Target, a spore protein YkvP/CgeB glycosyl transferase-like domain-containing protein from Micrococcales (possibly one domain of it): MSTPAATPAPTAGPLRVLGLFDHAGVRRGQDRLPLSGRVSGPYRVDLLMDEGVDLVPLAPATGRIHRKLRDVVEHRTGVRVDLALRGLPRAVRADAVLCMLEDKAVLPAALRRRRIPPYRSVPLVVVSCWWAEEILHGSAEQRRRIARTVRQVDRILVFSRNQVEAFGAIGAAEKMVPIPFGVDEDWYTPAGPRRPRMQVAAMGIDRGRDFETLMDAARLTPEIRYDVFTQPGRIPSPPENVTLHPPTSMQQHRENLRAADLVLVPTHDLAYPTGQSVLLEAMACGRCTAVTRTAAMDEYVDDGRTNLALPLHDAAGIAAVVRRACADPLLRSRLGAAARAEVEERFTFRRTWREAAAVLRGIA

Starting design, an 84-residue minibinder: REIREDSLYDFLDYKSAPVLGKDPDDTLFIPDDEDDLRLLDLLNEFMAEEARRRGRYGYFRFRSSYEFERRFKRFLRRKGVRIV

This is the structural model for those sequences.
């Protein structure tokens, strides 16, 4: 007489997710020329679509008048108003909203706090790269501002486990879901270089790179050639054994990784895993890597097995690691092969977004 | 010598974030077409000029995308780049 209470099997039906992104390239039903011959997006977020997510991407408007008004308002307020407001009709139909990254969540959280539909009730998930650092080392005002936004957020995805504890300071550790970061292992692959070999390469433009200590290490190793790819003007007085290059295309970047005997990722000690993209890209290309071992990077580093650890802010220690690696091709080959295997096992964007999709499905 | 207006604005909206220090994607510039490659070369030249104007210091950022865009557009006009 009673219908059995069905415990529904996990549904395979599409979960409708509104994505608030910086990148115009993630579009419903459209492809851009891809990194790997497939649709691309920020961090391969398009791979959510392989996990039963109907991703509806929203990126900044491109109309000339709209753009000008948007830029003035957002400049004066510091808030991503355009995405949140243009998101309103799409959020009505969404099972969740995914904010890539924190600045996309500020206005939706404010609207939820004021109980304004649809943000009043739609689950809000944020990918966070900087909140942990700001909570730990920012001003009390920054911490209060973050707490106000986070109070309205349902889940926070981070790419390193160390960050969970930081959110305890604002009572939000239980909202945190660490997921592994990844790489496109089908694009970044081992192969012989199509360009001349480099001894040591370092790549990056983000604020967490410790190029100052790297330059000091380079001065201690005048017999070693360094090729450093970064923003023009970032390194004002390199030693003679350092060649500076501007940022390149992604195709050229892959060839540069393949051409390097050793890839260095020297960083400051930040709460988030600065340099993780280049580290994983070099590992996927089967290269020997040496990386600053911070709490945030620790889960991506296995000293002596997949990488070499660099000491933080220690030019002589870095120089010693570089000399050891440059002098030992068998070491480099062994670490590079193990690094590629580690990526295939643990650090693919397919795994990243499979785990993210499970989170989105669990709160919808 | 010529850059399409929509290519320029897509570049400014999407691909300028690294120069503002707001994008955690620290290594990647993804060209979509020929205009993106030309804009990458022009951006690199522009950033070198900006570093010289500011003196010789390491990491720097613009106050906002609005200020970056104004300066970059002025640079493009100075270099004779036509927006079509």
């Amino acid at each position: 007489m009673s219908t059995p209470a069905a415990t529904p099997a996990p549904t395979a039906g599409p979960l409708r997710v509104l994505g608030l992104f910086d990148h115009a390239g993630v579009r419903r039903g459209q492809d851009r020329l891809p990194l790997s011959g497939r649709v691309s997006g920020p961090y391969r977020v398009d791979l959510l679509m392989d996990e039963g997510v109907d991703l509806v991407p929203l990126a900044p408007a491109t109309g000339r008048i709209h753009r000008k008004l948007r830029d003035v308002v957002e400049h004066r307020t510091g808030v991503r108003v355009d995405l949140a407001l243009r998101g309103l009709p799409r959020a009505v139909r969404a099972d969740a909203v995914l904010c890539m990254l924190e600045d996309k969540a500020v206005l939706p959280a404010a609207l939820r706090r004021r109980r304004i539909p649809p943000y009043r009730s739609v689950p809000l998930v944020v990918v966070s790269c900087w909140w942990a650092e700001e909570i730990l080392h920012g001003s009390a005002e920054q911490r209060r501002r973050i707490a106000r936004t986070v109070r309205q957020v349902d889940r926070i995805l981070v790419f390193s486990r160390n960050q969970v504890e930081a959110f305890g300071a604002i009572g939000a550790a239980e909202k945190m879901v660490p997921i592994p970061f990844g790489v496109d292992e089908d694009w970044y692959t081992p192969a012989g270089p199509r360009r001349p070999r480099m001894q040591v390469a370092a790549m990056g433009i983000d604020r967490g790179r410790d190029f100052e200590t790297l330059m000091d290490a380079a001065r201690l190793t005048p017999e070693i050639r360094y090729d450093v790819f970064t923003q023009p003007g970032r390194i004002p007085s390199p030693p003679e054994n350092v060649t500076l290059h501007p940022p390149t295309s992604m195709q050229q970047h892959r060839e540069n990784l393949r051409a390097a005997d050793l890839v260095l990722v020297p960083t400051h000690d930040l709460a988030y895993p600065t340099g993780q993209s280049v580290l994983l890209e070099a590992m996927a290309c089967g290269r020997c890597t040496a990386v600053t071992r911070t709490a945030a990077m620790d889960e991506y580093v296995d000293d002596g097995r997949t990488n070499l650890a660099l000491p933080l802010h220690d030019a002589a220690g870095i120089a010693a690691v570089v000399r050891r690696a440059c002098a030992d091709p068998l070491l480099r080959s062994r670490l590079g092969a193990a690094a590629r295997a580690e990526v295939e096992e643990r650090f693919t964007f397919r795994r990243t977004w499979r785990e993210a999709a499970a989170v989105l499905r669990g709160i919808a | 010598r010529e850059i399409r207006e929509d290519s320029l604005y897509d570049f400014l909206d999407y691909k300028s974030a690294p120069v503002l220090g707001k994008d955690p994607d620290d290594t990647l510039f993804i060209p979509d077409d020929e205009d993106d490659l030309r804009l990458l070369d022009l951006l690199n030249e522009f950033m070198a000029e900006e570093a010289r104007r500011r003196g010789r210091y390491g990491y720097f950022r613009f106050r906002s995308s609005y200020e970056f865009e104004r300066r970059f557009k002025r640079f493009l006009r100075r270099k004779g780049v036509r927006i079509v």

The target's site is mostly loops, including Ile205 to Arg209, Pro246 to Ser249 and Thr274 to Gly275, alongside a helix carrying Arg64, Arg67 and Arg70. All structures and effects here come from comparing computer predictions, not from measurements.

Each step edits the reference, the best design so far. Residues below are the binder's unless marked as the target's.

## Step 1: Along the first helix

Q: What do D10E and P18H do?

A: Predicted affinity increases, making this the reference. Asp10 has no steady partner, whereas the longer Glu10 reaches target Arg32 for a salt bridge. His18 takes over proline's packing against target Ile205, and Lys22 gains a backbone hydrogen bond to target Trp130.

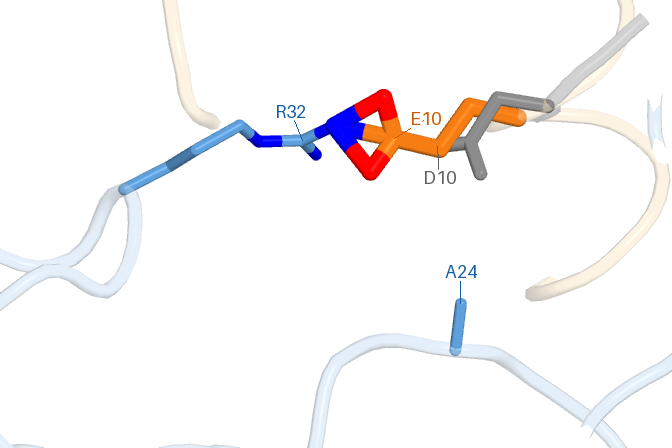
D10E with target Ala24 and Arg32, showing the old side chain in gray, the new in orange and target residues in blue. In every panel, a dashed line is a polar contact in that particular model; the text goes by what most predictions agree on, which may be fewer bonds.

## Step 2: Rearranging charges

Q: How do L12E, D13K and E69F fare?

A: Predicted affinity falls, and the reference stands. Asp13 loses its salt bridges to target Arg67 and Arg70, and Glu69 its bridge to target Arg67. Asp6 picks up that arginine, but lysine probably suits this positive patch poorly.

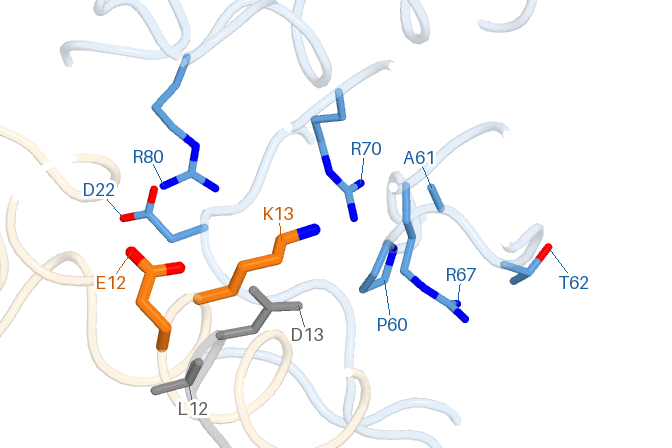
D13K and L12E with target Arg67, Arg70 and Arg80.

## Step 3: Two aromatics and an alanine

Q: What follows from Y14E, A17P and F29Q?

A: Predicted binding is improved, and all three are kept. Pro17 adds packing against target Asp22, while Glu14 stays on target His23. Gln29 rests against target Met250, replacing a backbone hydrogen bond. Nearby, Pro24 gains target Leu101, and Asp26 pairs backbones with target Ile205, suggesting a better-seated loop.

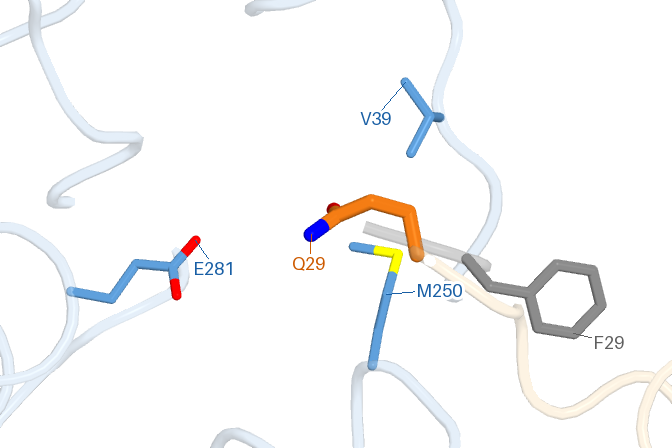
F29Q with target Val39, Met250 and Glu281.

## Step 4: Arginine in, arginine out

Q: What about E10D, E14R and R61L?

A: Predicted affinity decreases, so none is kept. Position 10 now lacks a steady partner with either acid, Arg14 still meets target His23, and Leu61 removes a positive charge near target Arg207. These contacts do not explain the decline.

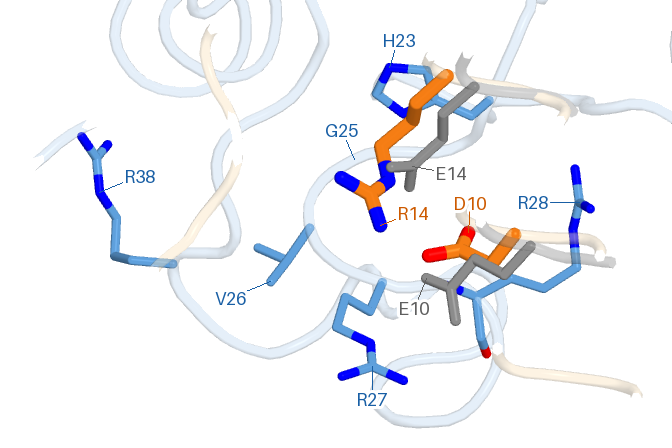
E14R and E10D with target His23, Arg27 and Arg28.

## Step 5: Larger rings

Q: What happens with L28F, L37F and Y59W?

A: Predicted affinity falls sharply, leaving the reference in place. Phe28 keeps target Pro247 but loses target Ile205, whose backbone now bonds to Trp59 instead of Asp26. Phe37 finds no partner. The added bulk may unseat the loop.

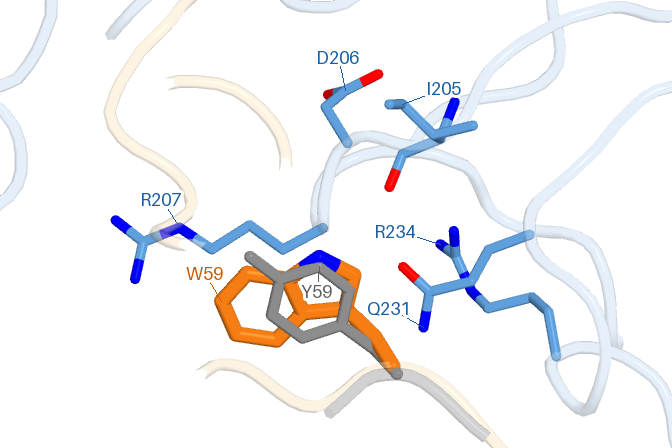
Y59W with target Ile205, Arg207 and Arg234.

## Step 6: Two loop positions

Q: How does the complex respond to L28M and S64Y?

A: The pair is predicted to destabilize it greatly and is dropped. Met28 trades target Ile205 for target Phe229, and Tyr64 loses serine's hydrogen bond to target His75. The binder shifts, and Asp26 loses its bonds to target Ile205 and Val278.

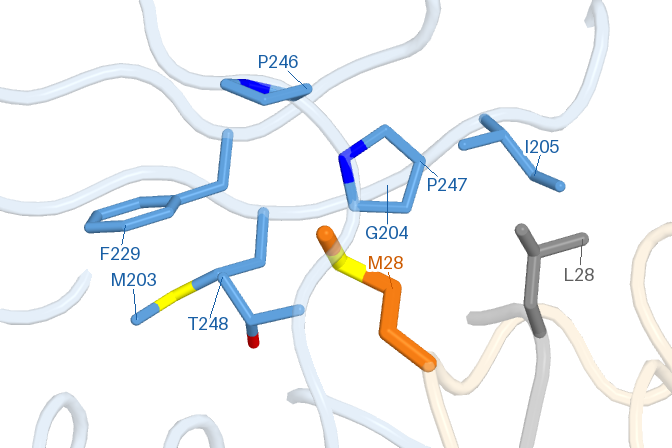
L28M with target Ile205, Phe229 and Pro247.

## Step 7: The second helix and Ser64

Q: What comes of L40F, A51L and S64E?

A: By the model, this variant is far less likely to bind. The reference stays, with Leu40 against target Thr248, Ala51 grazing target Pro232 and Gly233, and Ser64 bonded to target His75. The variant cannot be placed reliably, so its contacts are unknown.

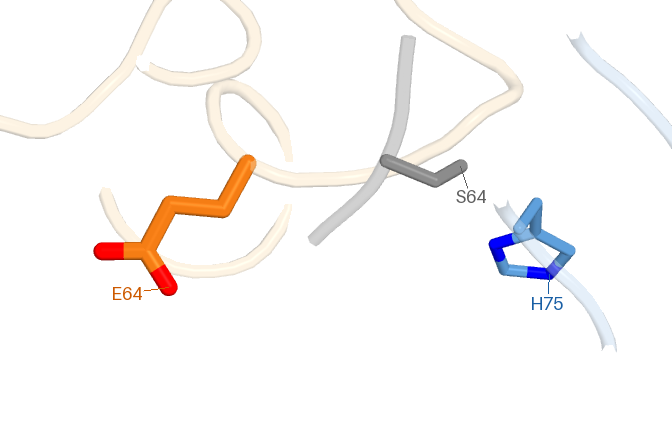
S64E with target His75, the variant laid onto the earlier design's pose.

## Step 8: Within the long loop

Q: Where do D25S, I30V and P31E lead?

A: Predicted affinity rises, giving a new reference. Ser25 sits more lightly on target Tyr43, Val30 preserves isoleucine's backbone bond to target Met250, and Glu31 only brushes the surface. The benefit may be indirect, since Asp26 gains hydrogen bonds to target Ser277.

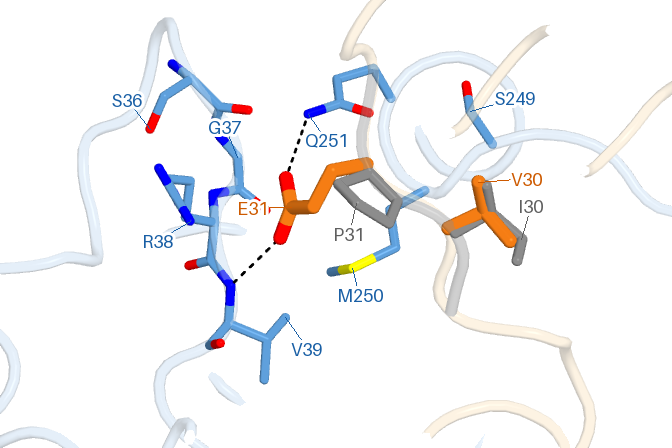
P31E and I30V with target Ser249, Met250 and Gln251.

## Step 9: Less positive charge

Q: What is the effect of K15Q, Y57G and R63E?

A: They are predicted to stabilize the complex and are carried forward. Gln15 and Glu63 have no steady partners, Gly57 skims target Gly233, Arg234 and Pro236, and Pro24 gains a backbone bond to target Gln276. Other contacts disappear, so the cause is unclear, though shedding positive charge may suit this arginine-rich site.

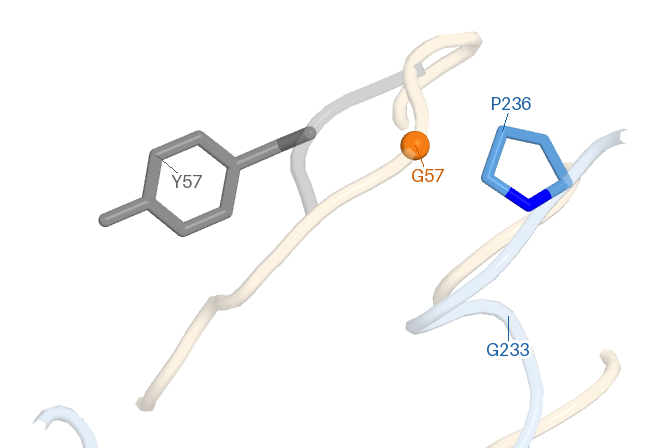
Y57G with target Gly233 and Pro236.

## Step 10: Two acids and a ring

Q: Do D32S, F60W and E69D change anything?

A: Predicted binding is essentially unchanged, and the reference remains. Ser32 bonds to target Gln251 but gives up target Ser249, while Trp60 holds target Gln231 as phenylalanine does. The shorter Asp69 loses the bridge to target Arg67, which may therefore be dispensable.

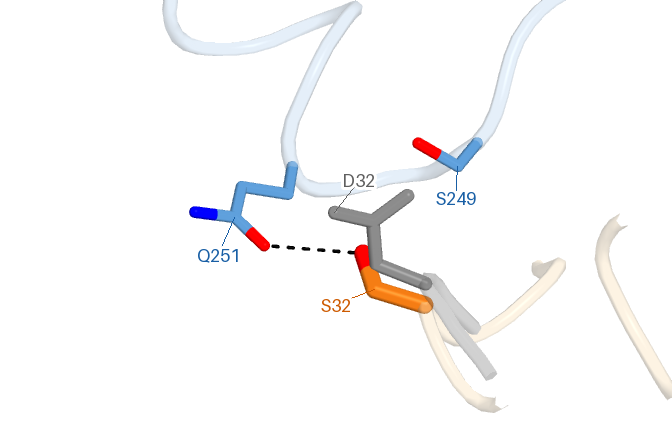
D32S with target Ser249 and Gln251.

## Step 11: The second and third helices

Q: How do L40F, N44R and Y66H compare?

A: Predicted binding is greatly reduced, and they are discarded. Phe40 and Arg44 preserve the contacts with target Pro246 to Thr248, while His66 keeps target His75 but loses target Asp71. Pro24 also leaves target Leu101 and Gln276, so some damage may be indirect.

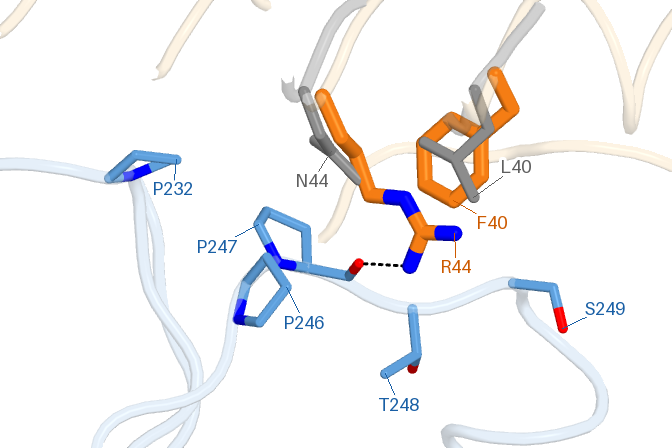
N44R and L40F with target Pro246, Pro247 and Thr248.

## Step 12: Two prolines

Q: What do F11P, D23P and M47F bring?

A: Predicted affinity decreases steeply, so the reference holds. There, Phe11 has no steady partner, Asp23 bonds to target Tyr43, and Met47 lies against target Gln231 and Pro232. Proline might distort the first helix or the loop, but the variant's placement is too uncertain to tell.

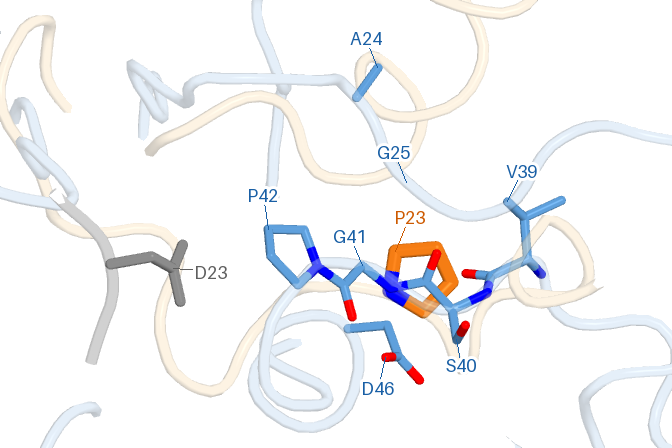
D23P with target Ser40, Gly41 and Pro42, the variant laid onto the earlier design's pose.

## Step 13: Two glutamates

Q: And V30E with D35E?

A: Predicted affinity falls, and neither is kept. Glu30 loses valine's backbone bond to target Met250 and its packing against target Ser249. Position 35 has no steady contact either way, making V30E the likelier cause.

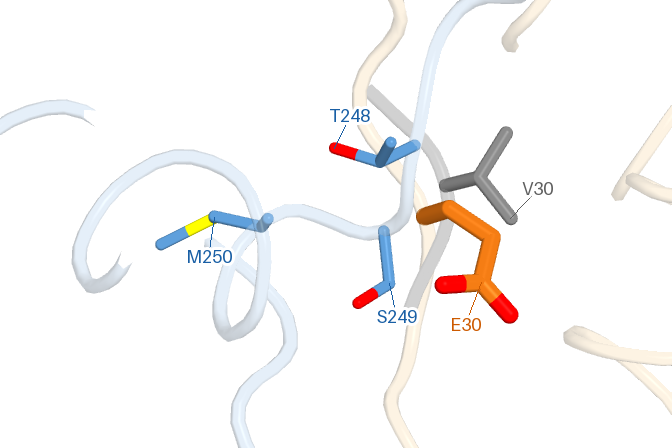
V30E with target Thr248, Ser249 and Met250.

## Step 14: Around the long loop

Q: What results from D23M, V30Q and D36W?

A: The model finds binding much less likely, so the reference continues. Trp36 gains packing against target Arg27, but Met23 loses the hydrogen bond to target Tyr43. The backbone bonds from positions 30 and 26 to target Met250 and Ile205 also vanish.

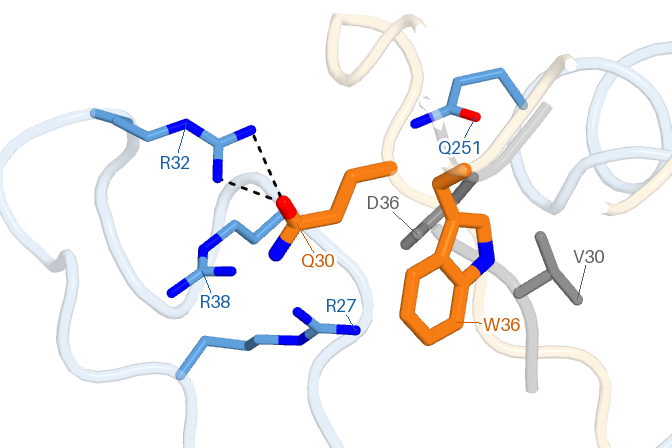
V30Q and D36W with target Arg27 and Gln251, the old binder laid onto the new pose.

## Step 15: Three helical positions

Q: How do E5K, L12A and A51M turn out?

A: Predicted affinity stays about level, and the edits are not adopted. Lys5 gives up the salt bridge to target Arg64, Ala12 loses a glancing contact with target Arg67, and Met51 settles against target Gly233. These positions seem tolerant, unless their effects cancel.

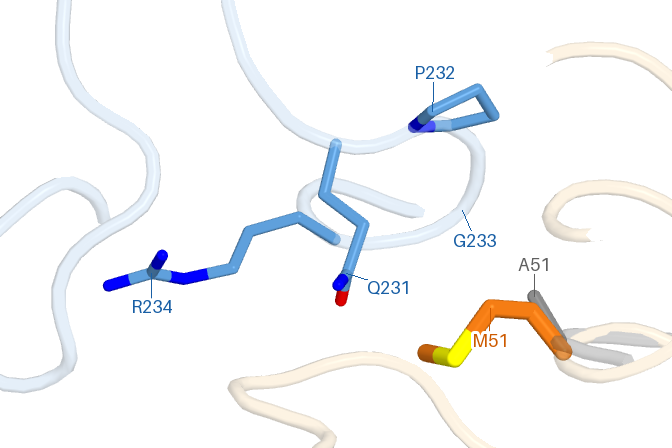
A51M with target Pro232 and Gly233.

## Step 16: Histidines and a phenylalanine

Q: What happens with D26H, V30F and Y66H?

A: Predicted affinity falls a long way, and the reference is retained. Asp26 bridges to target Arg209 and bonds to the backbone of target Gly275 through Val278. His26 loses this network, despite new bonds to target His253 and Glu281. Phe30 drops the backbone bond to target Met250, and His66 has no steady contact.

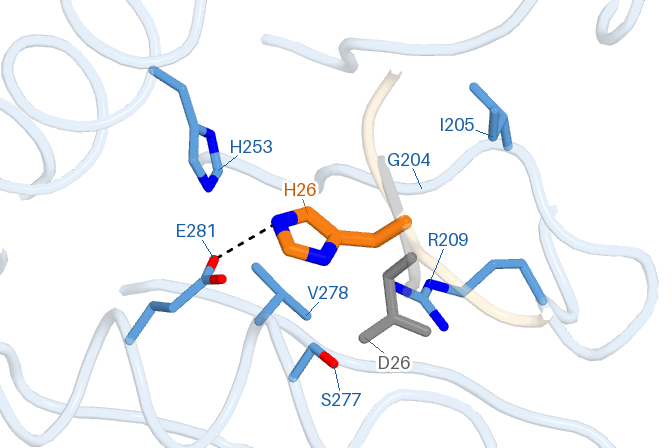
D26H with target Arg209, His253, Ser277 and Glu281.

## What the target wants

The best design comes from step 9 and includes the edits of steps 1, 3 and 8. Its predicted binding is greatly improved over the start, with a confidently modelled interface.

Final design: REIREDSLYEFLDEQSPHVLGKDPSDTLQVEDDEDDLRLLDLLNEFMAEEARRRGRGGYFRFESSYEFERRFKRFLRRKGVRIV

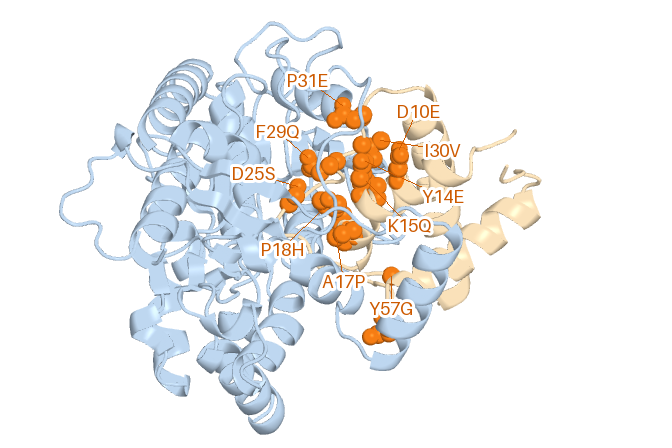
The final complex, with the target pale blue, the binder pale orange and side chains that differ from the start as orange spheres.

Every step combines edits, so individual preferences are inferences. The predictions favor a closely fitted loop centered on Asp26, whose small carboxylate suits target Arg209 and the backbone at the start of a target helix. Around it they favor hydrogen-bonding Asp23, compact Pro24 and aliphatic Leu28. At position 30, beta-branched valine or isoleucine keeps the backbone bond to target Met250, which glutamate, glutamine and phenylalanine all lose.

Beyond the loop, they favor an acid at 13 facing target Arg67 and Arg70, Leu40 and Met47 for packing, and small, polar Ser64 with aromatic Tyr66 beside target His75. They argue against lysine at 13, larger side chains at 26, 28, 30, 40 or 64, and new contacts gained at the expense of the loop's hydrogen bonds.